Antibody Fv edits against a DUF433 domain-containing protein

Target, a DUF433 domain-containing protein from Actinomycetes: MNHPAPAFGVPAPVVAHLSPPQRRYPRDTPLLERIVVDPEIVHGRPVVRGTRMRVADVLALLAAGSSVAEILEDYPYLTEDDIRACLQYAAAQVDHAILITS

Starting Fv, numbered sequentially along each chain: VH: QVQLQESGPGLVAPSQSLSITCTVSGFSLRPYPINWVRQPPGKGLEWLGMIHVFLNTGYNSALKSRLSISKDNSKSQVFLKMNSLHTDDTARYYCARSRSTRMLYWGQGTTLTVSS VL: DIVLTQSPASLSASVGETVTITCRASGNIDSRLAWYQQKQGKSPQLLVYSASKLRDGVPSRFSGSGSGTQYSLKINSLQPEDFGSYYCQHRYGTLWTFGGGTKLEIK

Modelled complex:
Amino acid sequence: MNHPAPAFGVPAPVVAHLSPPQRRYPRDTPLLERIVVDPEIVHGRPVVRGTRMRVADVLALLAAGSSVAEILEDYPYLTEDDIRACLQYAAAQVDHAILITS
Amino acid sequence: QVQLQESGPGLVAPSQSLSITCTVSGFSLRPYPINWVRQPPGKGLEWLGMIHVFLNTGYNSALKSRLSISKDNSKSQVFLKMNSLHTDDTARYYCARSRSTRMLYWGQGTTLTVSS
Amino acid sequence: DIVLTQSPASLSASVGETVTITCRASGNIDSRLAWYQQKQGKSPQLLVYSASKLRDGVPSRFSGSGSGTQYSLKINSLQPEDFGSYYCQHRYGTLWTFGGGTKLEIK
Repeated sequence: MNHPAPAFGVPAPVVAHLSPPQRRYPRDTPLLERIVVDPEIVHGRPVVRGTRMRVADVLALLAAGSSVAEILEDYPYLTEDDIRACLQYAAAQVDHAILITS
Repeated sequence: QVQLQESGPGLVAPSQSLSITCTVSGFSLRPYPINWVRQPPGKGLEWLGMIHVFLNTGYNSALKSRLSISKDNSKSQVFLKMNSLHTDDTARYYCARSRSTRMLYWGQGTTLTVSS
Repeated sequence: DIVLTQSPASLSASVGETVTITCRASGNIDSRLAWYQQKQGKSPQLLVYSASKLRDGVPSRFSGSGSGTQYSLKINSLQPEDFGSYYCQHRYGTLWTFGGGTKLEIK
């Protein structure tokens, strides 16, 4: 699936007033299509499509003990499927052998 | 260990501008909402504003025209700027990291005195 | 905007007594309320969130309760370290508000 040019020049629709989570996708979007890697967006860091929220940002919040509901309250432009997509992406990225020299 | 520490000029004359810095450590600043709260001497807590990722901000409506909150994730710093200072702006200023509906971690605060 | 009204504004009590501080919201806040303790010269510290959930490490003599527009913080068997000011707080979206505070003084 093609990613349009980043929404960096398109303001987040709820920048000054956060509301309940809003859906940005058709309901059937496969999880990995929700993650974008574009050199023009956050220096090529993996982000949730249509946002500047890095996969690493979501993982950091989870690791600090935030629940999914708490993350969605703080970041209402994310959806539960966006968070699952971050987890799926990260799992795939770390699923490789590590060379250990001893 | 999560730590926040405010620093500012201490004493400023009326009509001038203020900049207070919140320096954080023990966590990556980027994904965490940061709030500013002040407390005039002998009075209660007053929320000033909040900043998120992507510079999403909320401001106390009574102060919005004079406030600006920004941050530099690479320096682990959040900045509170306030213009057109008045003696009523004398207070202890705190930054606090929040999660969902609560402010979990607070700095120790820094005192600003606005006086001729 | 939601307004939080705390009562009483100040309270004197002895060590060992039980006290209750109230916070009334101008509209239904659905238990989205936190309580903070502030000792003089110190930063506020979170005690209770979601109306009744104790932050880890807070003594069990503290309890929060309430729903809708009426909320309370109860302190059983006051200790010398419990004296100070107490604030309730609510958040809606990016907007936060504090109650006016309750000052708890030792007799």

All structures and binding effects described here were computed rather than measured.

1. Heavy-chain Arg102→Tyr, in CDR-H3, sharply decreased predicted affinity relative to the starting design. The arginine had formed a salt bridge with Glu70 on a target helix, which a neutral tyrosine cannot do. That loss may have been the cause, but the mutant could not be placed reliably on the target.

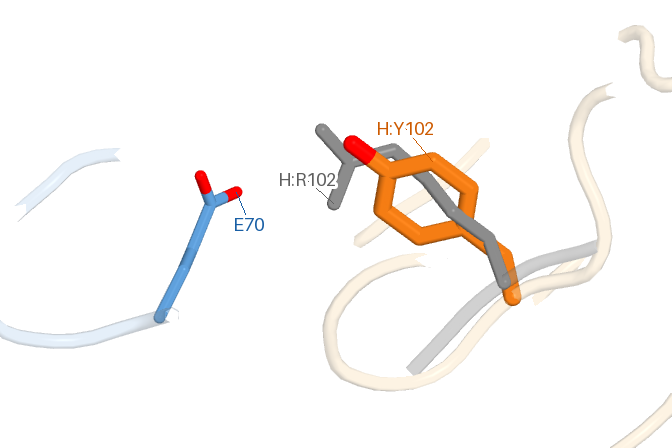
Heavy-chain Arg102→Tyr overlaid on the earlier pose near target Glu70, with the old side chain gray, the new one orange and the target blue. The close-ups each come from a single predicted structure, whose polar contacts are dashed; a bond that most other predictions lack is treated as absent in the text.

2. Heavy-chain Arg30→Gln, in CDR-H1, had a strongly negative predicted effect. Arg30 had made a salt bridge with target Asp57, hydrogen-bonded to the backbone of target Arg52 and rested against target Arg54 despite their like charges. Glutamine is shorter and uncharged, which probably mattered, although its own contacts were too uncertain to interpret.

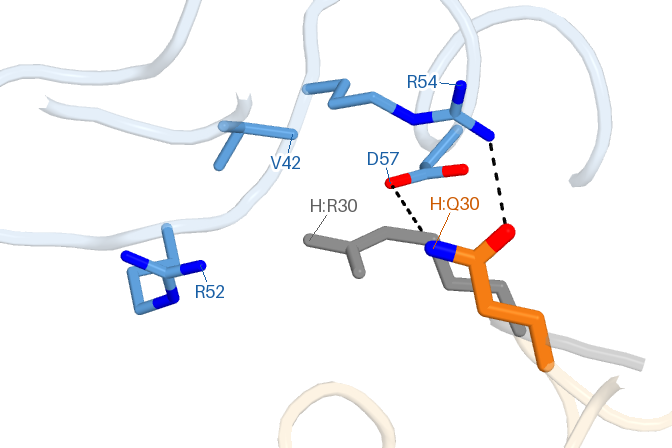
Heavy-chain Arg30→Gln with target Val42, Arg52, Arg54 and Asp57.

3. With heavy-chain Tyr32→Trp, in CDR-H1, the modelled interaction became much stronger, and this mutant became the current lead. Both rings lay against Leu61 and Ala64, a nonpolar patch on a target helix, but tyrosine's hydrogen bond to the target Ala60 backbone disappeared. Heavy-chain Arg99 exchanged its salt bridge with target Glu70 for a hydrogen bond to target Ser66, and heavy-chain Phe54 lost contact with target Met53. The indole may have suited the patch better than the phenol, though the contacts did not clearly explain so large a gain.

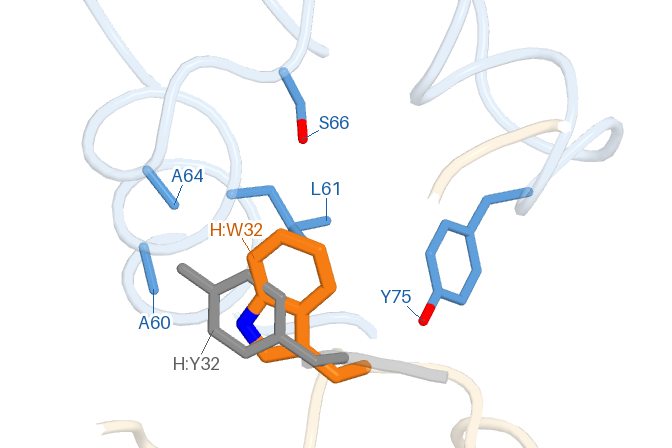
Heavy-chain Tyr32→Trp with target Ala60, Leu61, Ala64, Ser66 and Tyr75.

4. Heavy-chain Arg30→Tyr left predicted affinity far below that of the current lead. No dependable binding geometry emerged. A likely reason was that a rigid, neutral ring could not reproduce the way arginine paired with target Asp57 while also reaching the target Arg52 backbone.

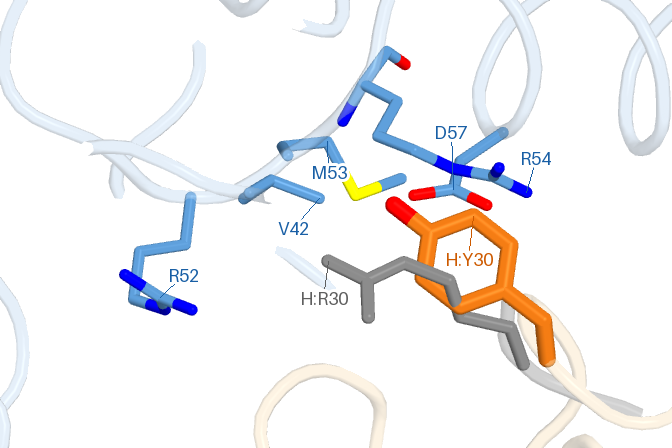
Heavy-chain Arg30→Tyr overlaid on the earlier pose, near target Arg52, Arg54 and Asp57.

5. Heavy-chain His52→Phe, in CDR-H2, increased predicted affinity and was carried forward. The histidine had hydrogen-bonded to the backbone of target Asp74, whereas phenylalanine rested against target Tyr75. Heavy-chain Phe54 regained contact with target Met53, and heavy-chain Ser100 went from hydrogen bonding with target Glu73 to simply lying against it. A nonpolar ring beside the target's tyrosine appeared to be worth more than the polar contact it replaced.

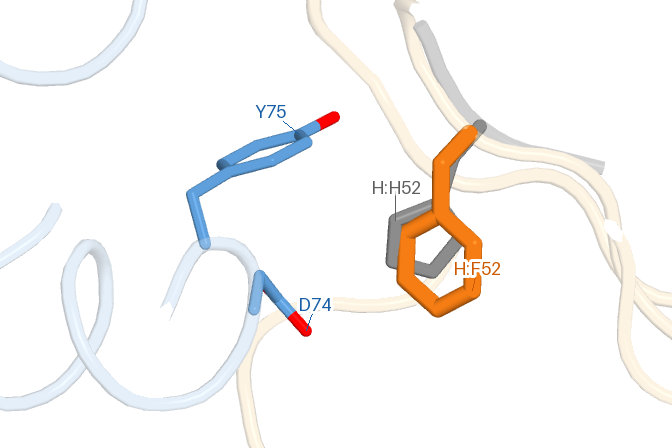
Heavy-chain His52→Phe beside target Asp74 and Tyr75.

6. Heavy-chain Arg30→Tyr, now on the lead containing Phe52, made the modelled interaction much weaker. Tyrosine hydrogen-bonded to target Arg54 and Asp57 and touched Ala60, but the salt bridge and the bond to the target Arg52 backbone were gone. The Fv shifted, costing heavy-chain Pro31 its contacts with target Asp57 and Tyr75 and separating heavy-chain Trp32 from target Leu61. New bonds from heavy-chain Arg99 to target Gly65 and Glu70 evidently did not compensate.

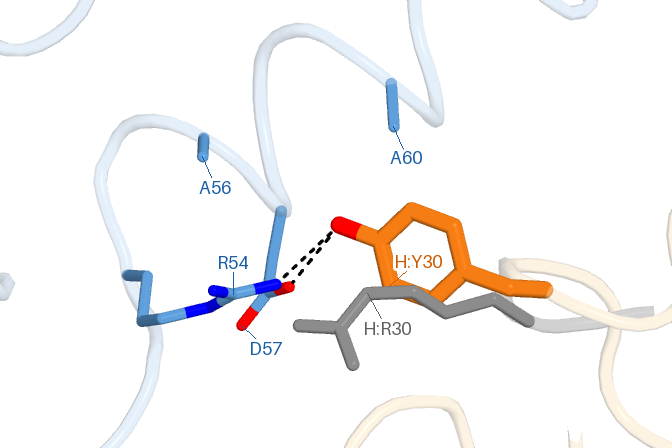
Heavy-chain Arg30→Tyr with target Arg54, Ala56, Asp57 and Ala60, the old binder overlaid on the new pose.

7. For heavy-chain Phe54→Asp, in CDR-H2, the predicted effect was positive, and the edit joined Trp32 and Phe52 in the current lead. Phenylalanine had spread across target Thr51, Arg52, Met53 and Tyr77. Aspartate touched only Tyr77 but added a hydrogen bond to it, while heavy-chain Arg30 came close to the like charge of target Arg52. A small acidic group may have suited these arginine-bearing target loops better than a broad hydrophobic ring.

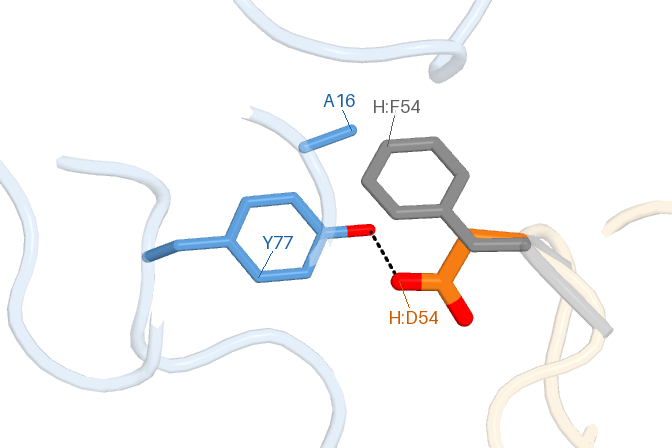
Heavy-chain Phe54→Asp with target Ala16 and Tyr77, the old binder overlaid on the new pose.

8. Heavy-chain Val53→Ile, in CDR-H2, decreased predicted affinity. Both residues sat against target Met53 and Tyr75, and isoleucine also reached target Asp57, but valine's backbone hydrogen bond to Tyr75 was lost. The extra carbon may have nudged the backbone out of position, a cost not recovered by a new hydrogen bond between heavy-chain Ser100 and target Glu73.

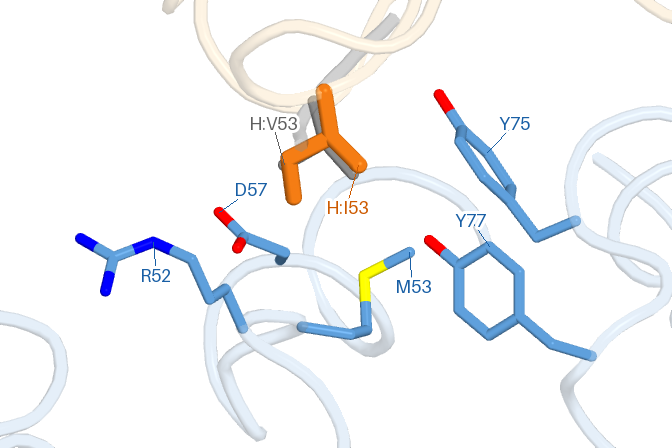
Heavy-chain Val53→Ile among target Arg52, Met53, Asp57, Tyr75 and Tyr77.

9. After heavy-chain Ser100→Val, in CDR-H3, the modelled interaction was far weaker. Valine kept serine's contacts with target Glu70 and Glu73 and its backbone hydrogen bond to target Asp74. Only the contact between heavy-chain Pro33 and Asp74 disappeared, which hardly explained the size of the drop. Possibly a branched, nonpolar group was poorly tolerated against this acidic helix.

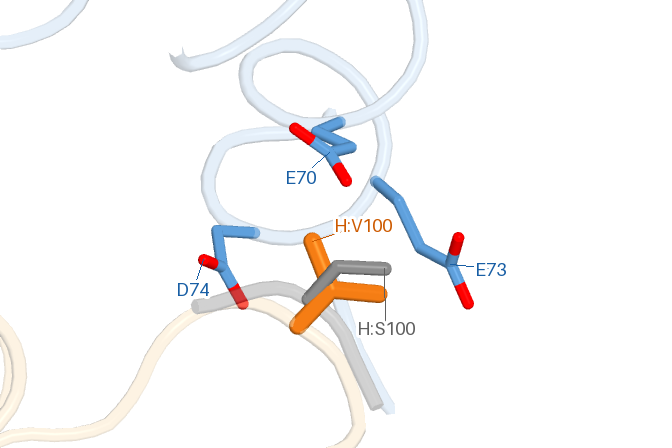
Heavy-chain Ser100→Val with target Glu70, Glu73 and Asp74.

10. Heavy-chain Trp32→His left predicted affinity essentially unchanged, and the current lead kept tryptophan. The smaller ring still met target Leu61 but no longer reached Ala64. As the Fv moved, heavy-chain Arg99 gave up its hydrogen bond to target Ser66 and engaged the target's Gly65 backbone and Glu70. Either these contacts made up the difference, or ring size alone was not what mattered at this position.

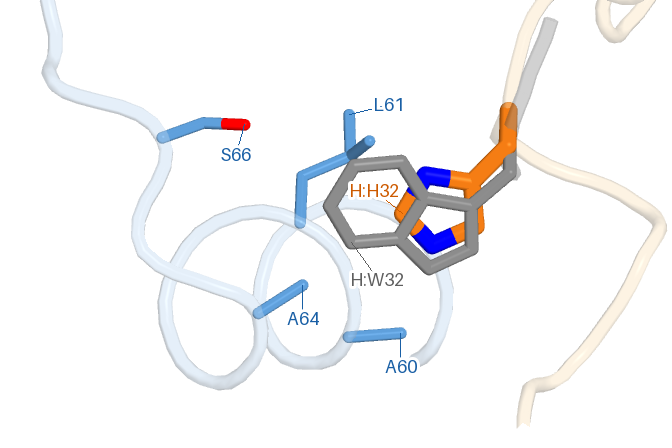
Heavy-chain Trp32→His with target Ala60, Leu61, Ala64 and Ser66.

11. Heavy-chain Pro31→Val, in CDR-H1, produced a large decrease in predicted affinity. Like proline, valine touched target Asp57 and Leu61 and bonded through its backbone to target Tyr75. The losses fell next door, where heavy-chain Arg30 no longer bonded to the target Arg52 backbone or lay against target Arg54 and Asp57. Proline restricts backbone rotation, so it may have held the loop in a shape that positioned the arginine.

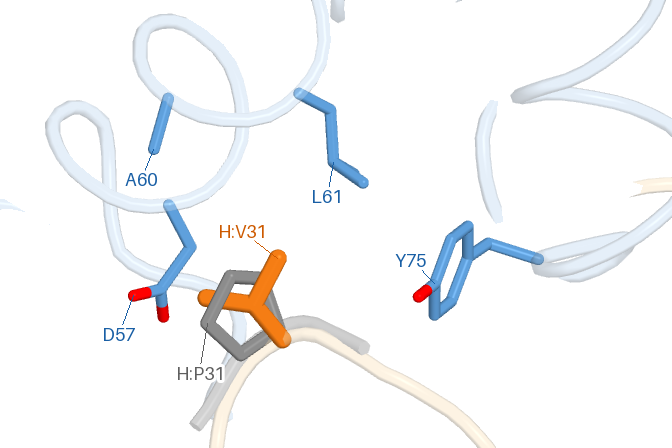
Heavy-chain Pro31→Val with target Asp57, Ala60, Leu61 and Tyr75.

12. The predicted effect of heavy-chain Arg102→Leu was negative. Leucine gave up the salt bridge to target Glu70 and found no lasting contact of its own. Heavy-chain Arg99 took over that bridge but lost its hydrogen bonds to target Ala64 and Ser66. Together with the tyrosine mutant, this suggested that heavy-chain position 102 needed its positive charge.

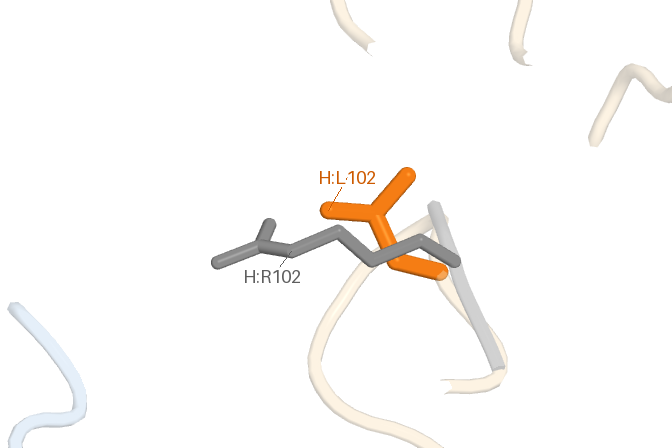
Heavy-chain Arg102→Leu, the old binder overlaid on the new pose, with no target residue near enough to draw.

13. Heavy-chain Arg30→Asn greatly weakened the modelled interaction. The short amide only grazed target Arg54 and Asp57, replacing neither the salt bridge nor the bond to the target Arg52 backbone, and the Fv changed position. Glutamine, tyrosine and asparagine thus all pointed to a need for arginine's combination of reach and charge.

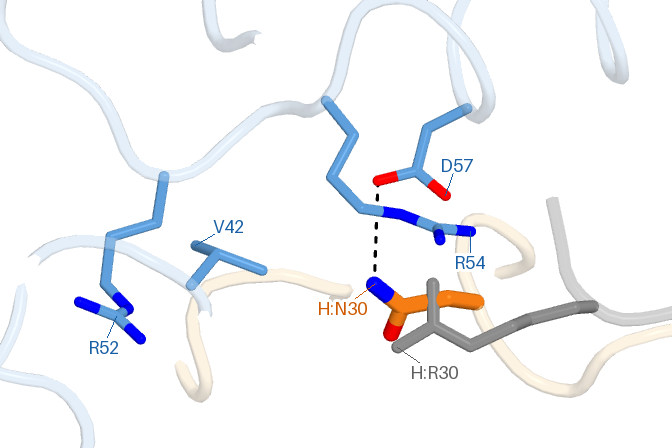
Heavy-chain Arg30→Asn with target Val42, Arg52, Arg54 and Asp57.

14. Light-chain Thr94→Asn, in CDR-L3, had a roughly neutral predicted effect and was not retained. Neither residue made persistent contact with the target, so exchanging one small polar side chain for another presumably left the interface undisturbed.

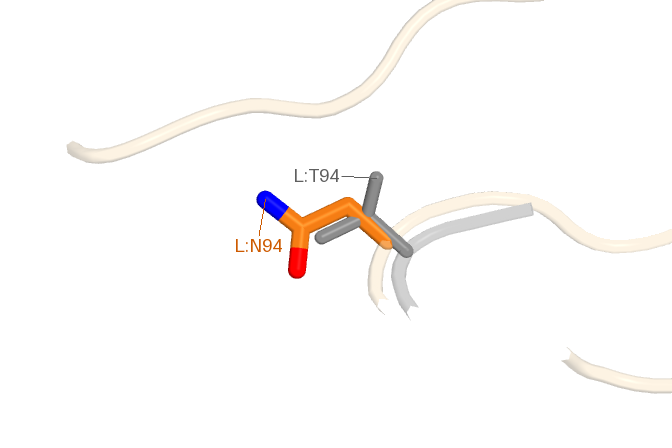
Light-chain Thr94→Asn, with no target residue near enough to draw.

15. With heavy-chain Pro31→Ile, predicted affinity fell steeply. Isoleucine preserved proline's contacts and added target Ala60, and light-chain Arg91 gained a hydrogen bond to the target Glu73 backbone. However, heavy-chain Arg30 again lost its bond to the target Arg52 backbone, and heavy-chain Trp32 came away from target Leu61. Disturbing these neighbours seemed to outweigh the added contacts.

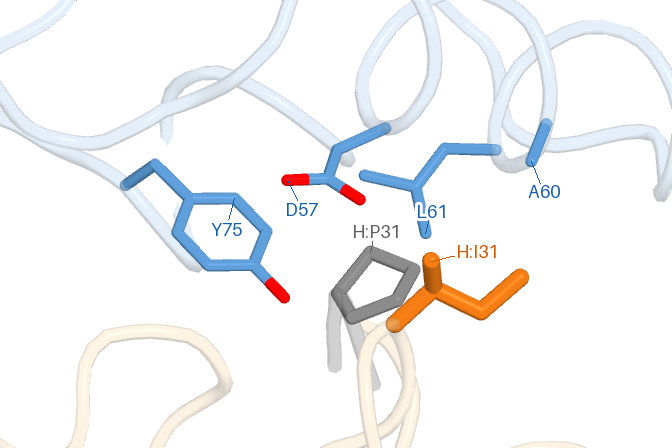
Heavy-chain Pro31→Ile with target Asp57, Ala60, Leu61 and Tyr75.

16. Heavy-chain Pro31→Leu had a large negative predicted effect. Leucine also reached target Ala60, but the Fv shifted and heavy-chain Arg30 lost its hold on the target's Arg52 backbone and Arg54. A new salt bridge from heavy-chain Arg99 to target Asp74 did not offset this. Every replacement for proline had broken the same Arg30 hydrogen bond, supporting a role for proline in shaping the loop.

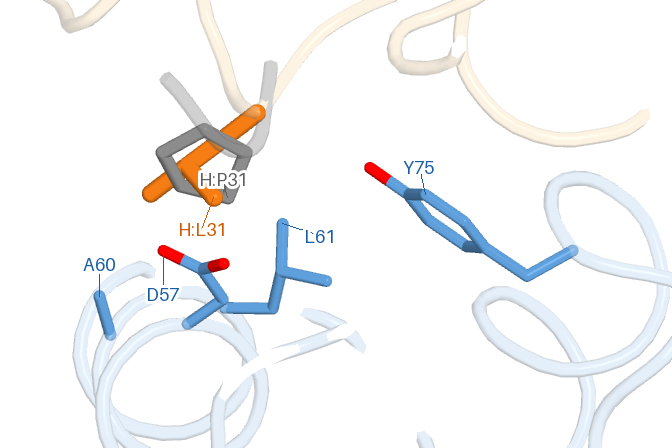
Heavy-chain Pro31→Leu with target Asp57, Ala60, Leu61 and Tyr75.

17. Heavy-chain Arg99→His, in CDR-H3, gave a much weaker modelled interaction. Arginine had stretched along target Ser66 and Glu70, hydrogen-bonding to Ser66 and the target Ala64 backbone. Histidine merely brushed target Asp74 in an altered pose. It was probably too short to donate hydrogen bonds where the target's helix gave way to a loop.

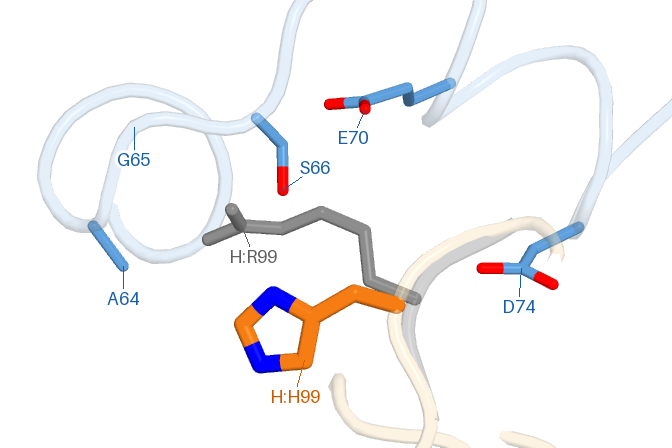
Heavy-chain Arg99→His with target Ala64, Gly65, Ser66, Glu70 and Asp74.

18. Heavy-chain Val53→Trp greatly decreased predicted affinity. Tryptophan contacted target Arg52, Met53 and Tyr75 but, like isoleucine, lost the backbone hydrogen bond to Tyr75. The Fv moved, parting heavy-chain Pro33 from target Asp74 and heavy-chain Phe52 from target Tyr75, and breaking the hydrogen bond between heavy-chain Asp54 and target Tyr77. The site appeared to have little room beyond valine, with a penalty that grew with bulk.

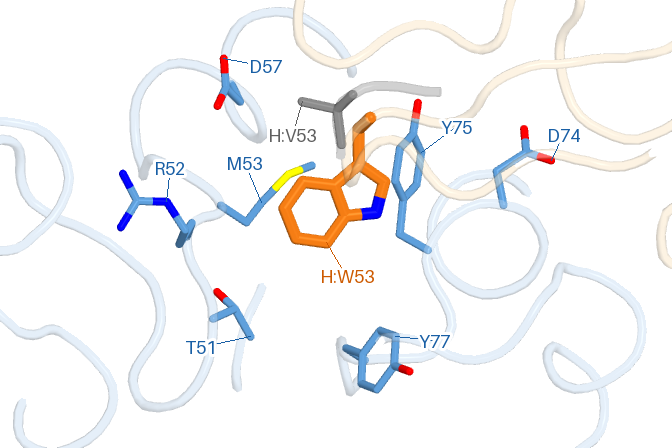
Heavy-chain Val53→Trp with target Arg52, Met53, Asp74, Tyr75 and Tyr77.

The best design overall was mutant 7, carrying heavy-chain Tyr32→Trp + His52→Phe + Phe54→Asp and an unchanged light chain. Its predicted affinity was far higher than that of the starting Fv, and its interface was modelled with confidence.

Final design: VH: QVQLQESGPGLVAPSQSLSITCTVSGFSLRPWPINWVRQPPGKGLEWLGMIFVDLNTGYNSALKSRLSISKDNSKSQVFLKMNSLHTDDTARYYCARSRSTRMLYWGQGTTLTVSS VL: DIVLTQSPASLSASVGETVTITCRASGNIDSRLAWYQQKQGKSPQLLVYSASKLRDGVPSRFSGSGSGTQYSLKINSLQPEDFGSYYCQHRYGTLWTFGGGTKLEIK

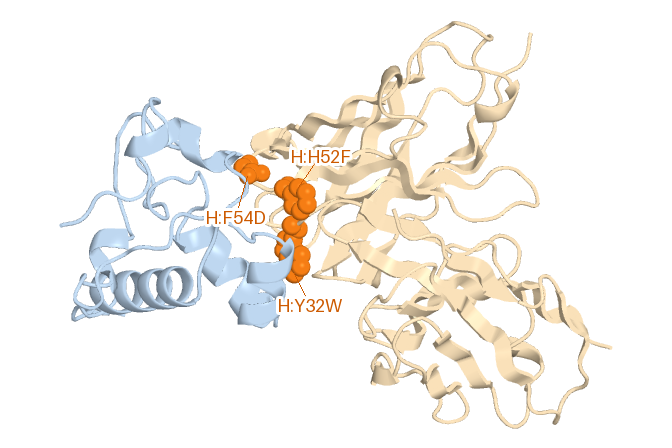
The whole final complex, with the target pale blue, the binder pale orange and the side chains that differ from the start as orange spheres.

The predictions favored a binder that met the target's acidic residues with arginines: heavy-chain Arg30 for target Asp57 and heavy-chain Arg102 for target Glu70. Light-chain Arg32 and Arg91 likewise paired with target Glu73 and Asp74, though neither was tested by an edit. Heavy-chain Arg99 appeared to be needed as a long hydrogen-bond donor to target Ala64 and Ser66.

Around these charges, the predictions favored close fit. On the heavy chain, that meant proline at 31, apparently to position Arg30, and tryptophan at 32 against target Leu61 and Ala64, with histidine about as good. It also meant phenylalanine at 52 and a compact valine at 53 against target Tyr75, aspartate at 54 to bond with target Tyr77, and a small, polar serine at 100 beside the acidic helix.

The heavy-chain edits to avoid were those that replaced the interface arginines, exchanged Pro31 for a branched aliphatic residue, enlarged Val53 or put valine in place of Ser100. Extra contact did not raise predicted affinity when it came at the cost of the hydrogen bond from heavy-chain Arg30 to target Arg52, or from the heavy-chain Val53 backbone to target Tyr75.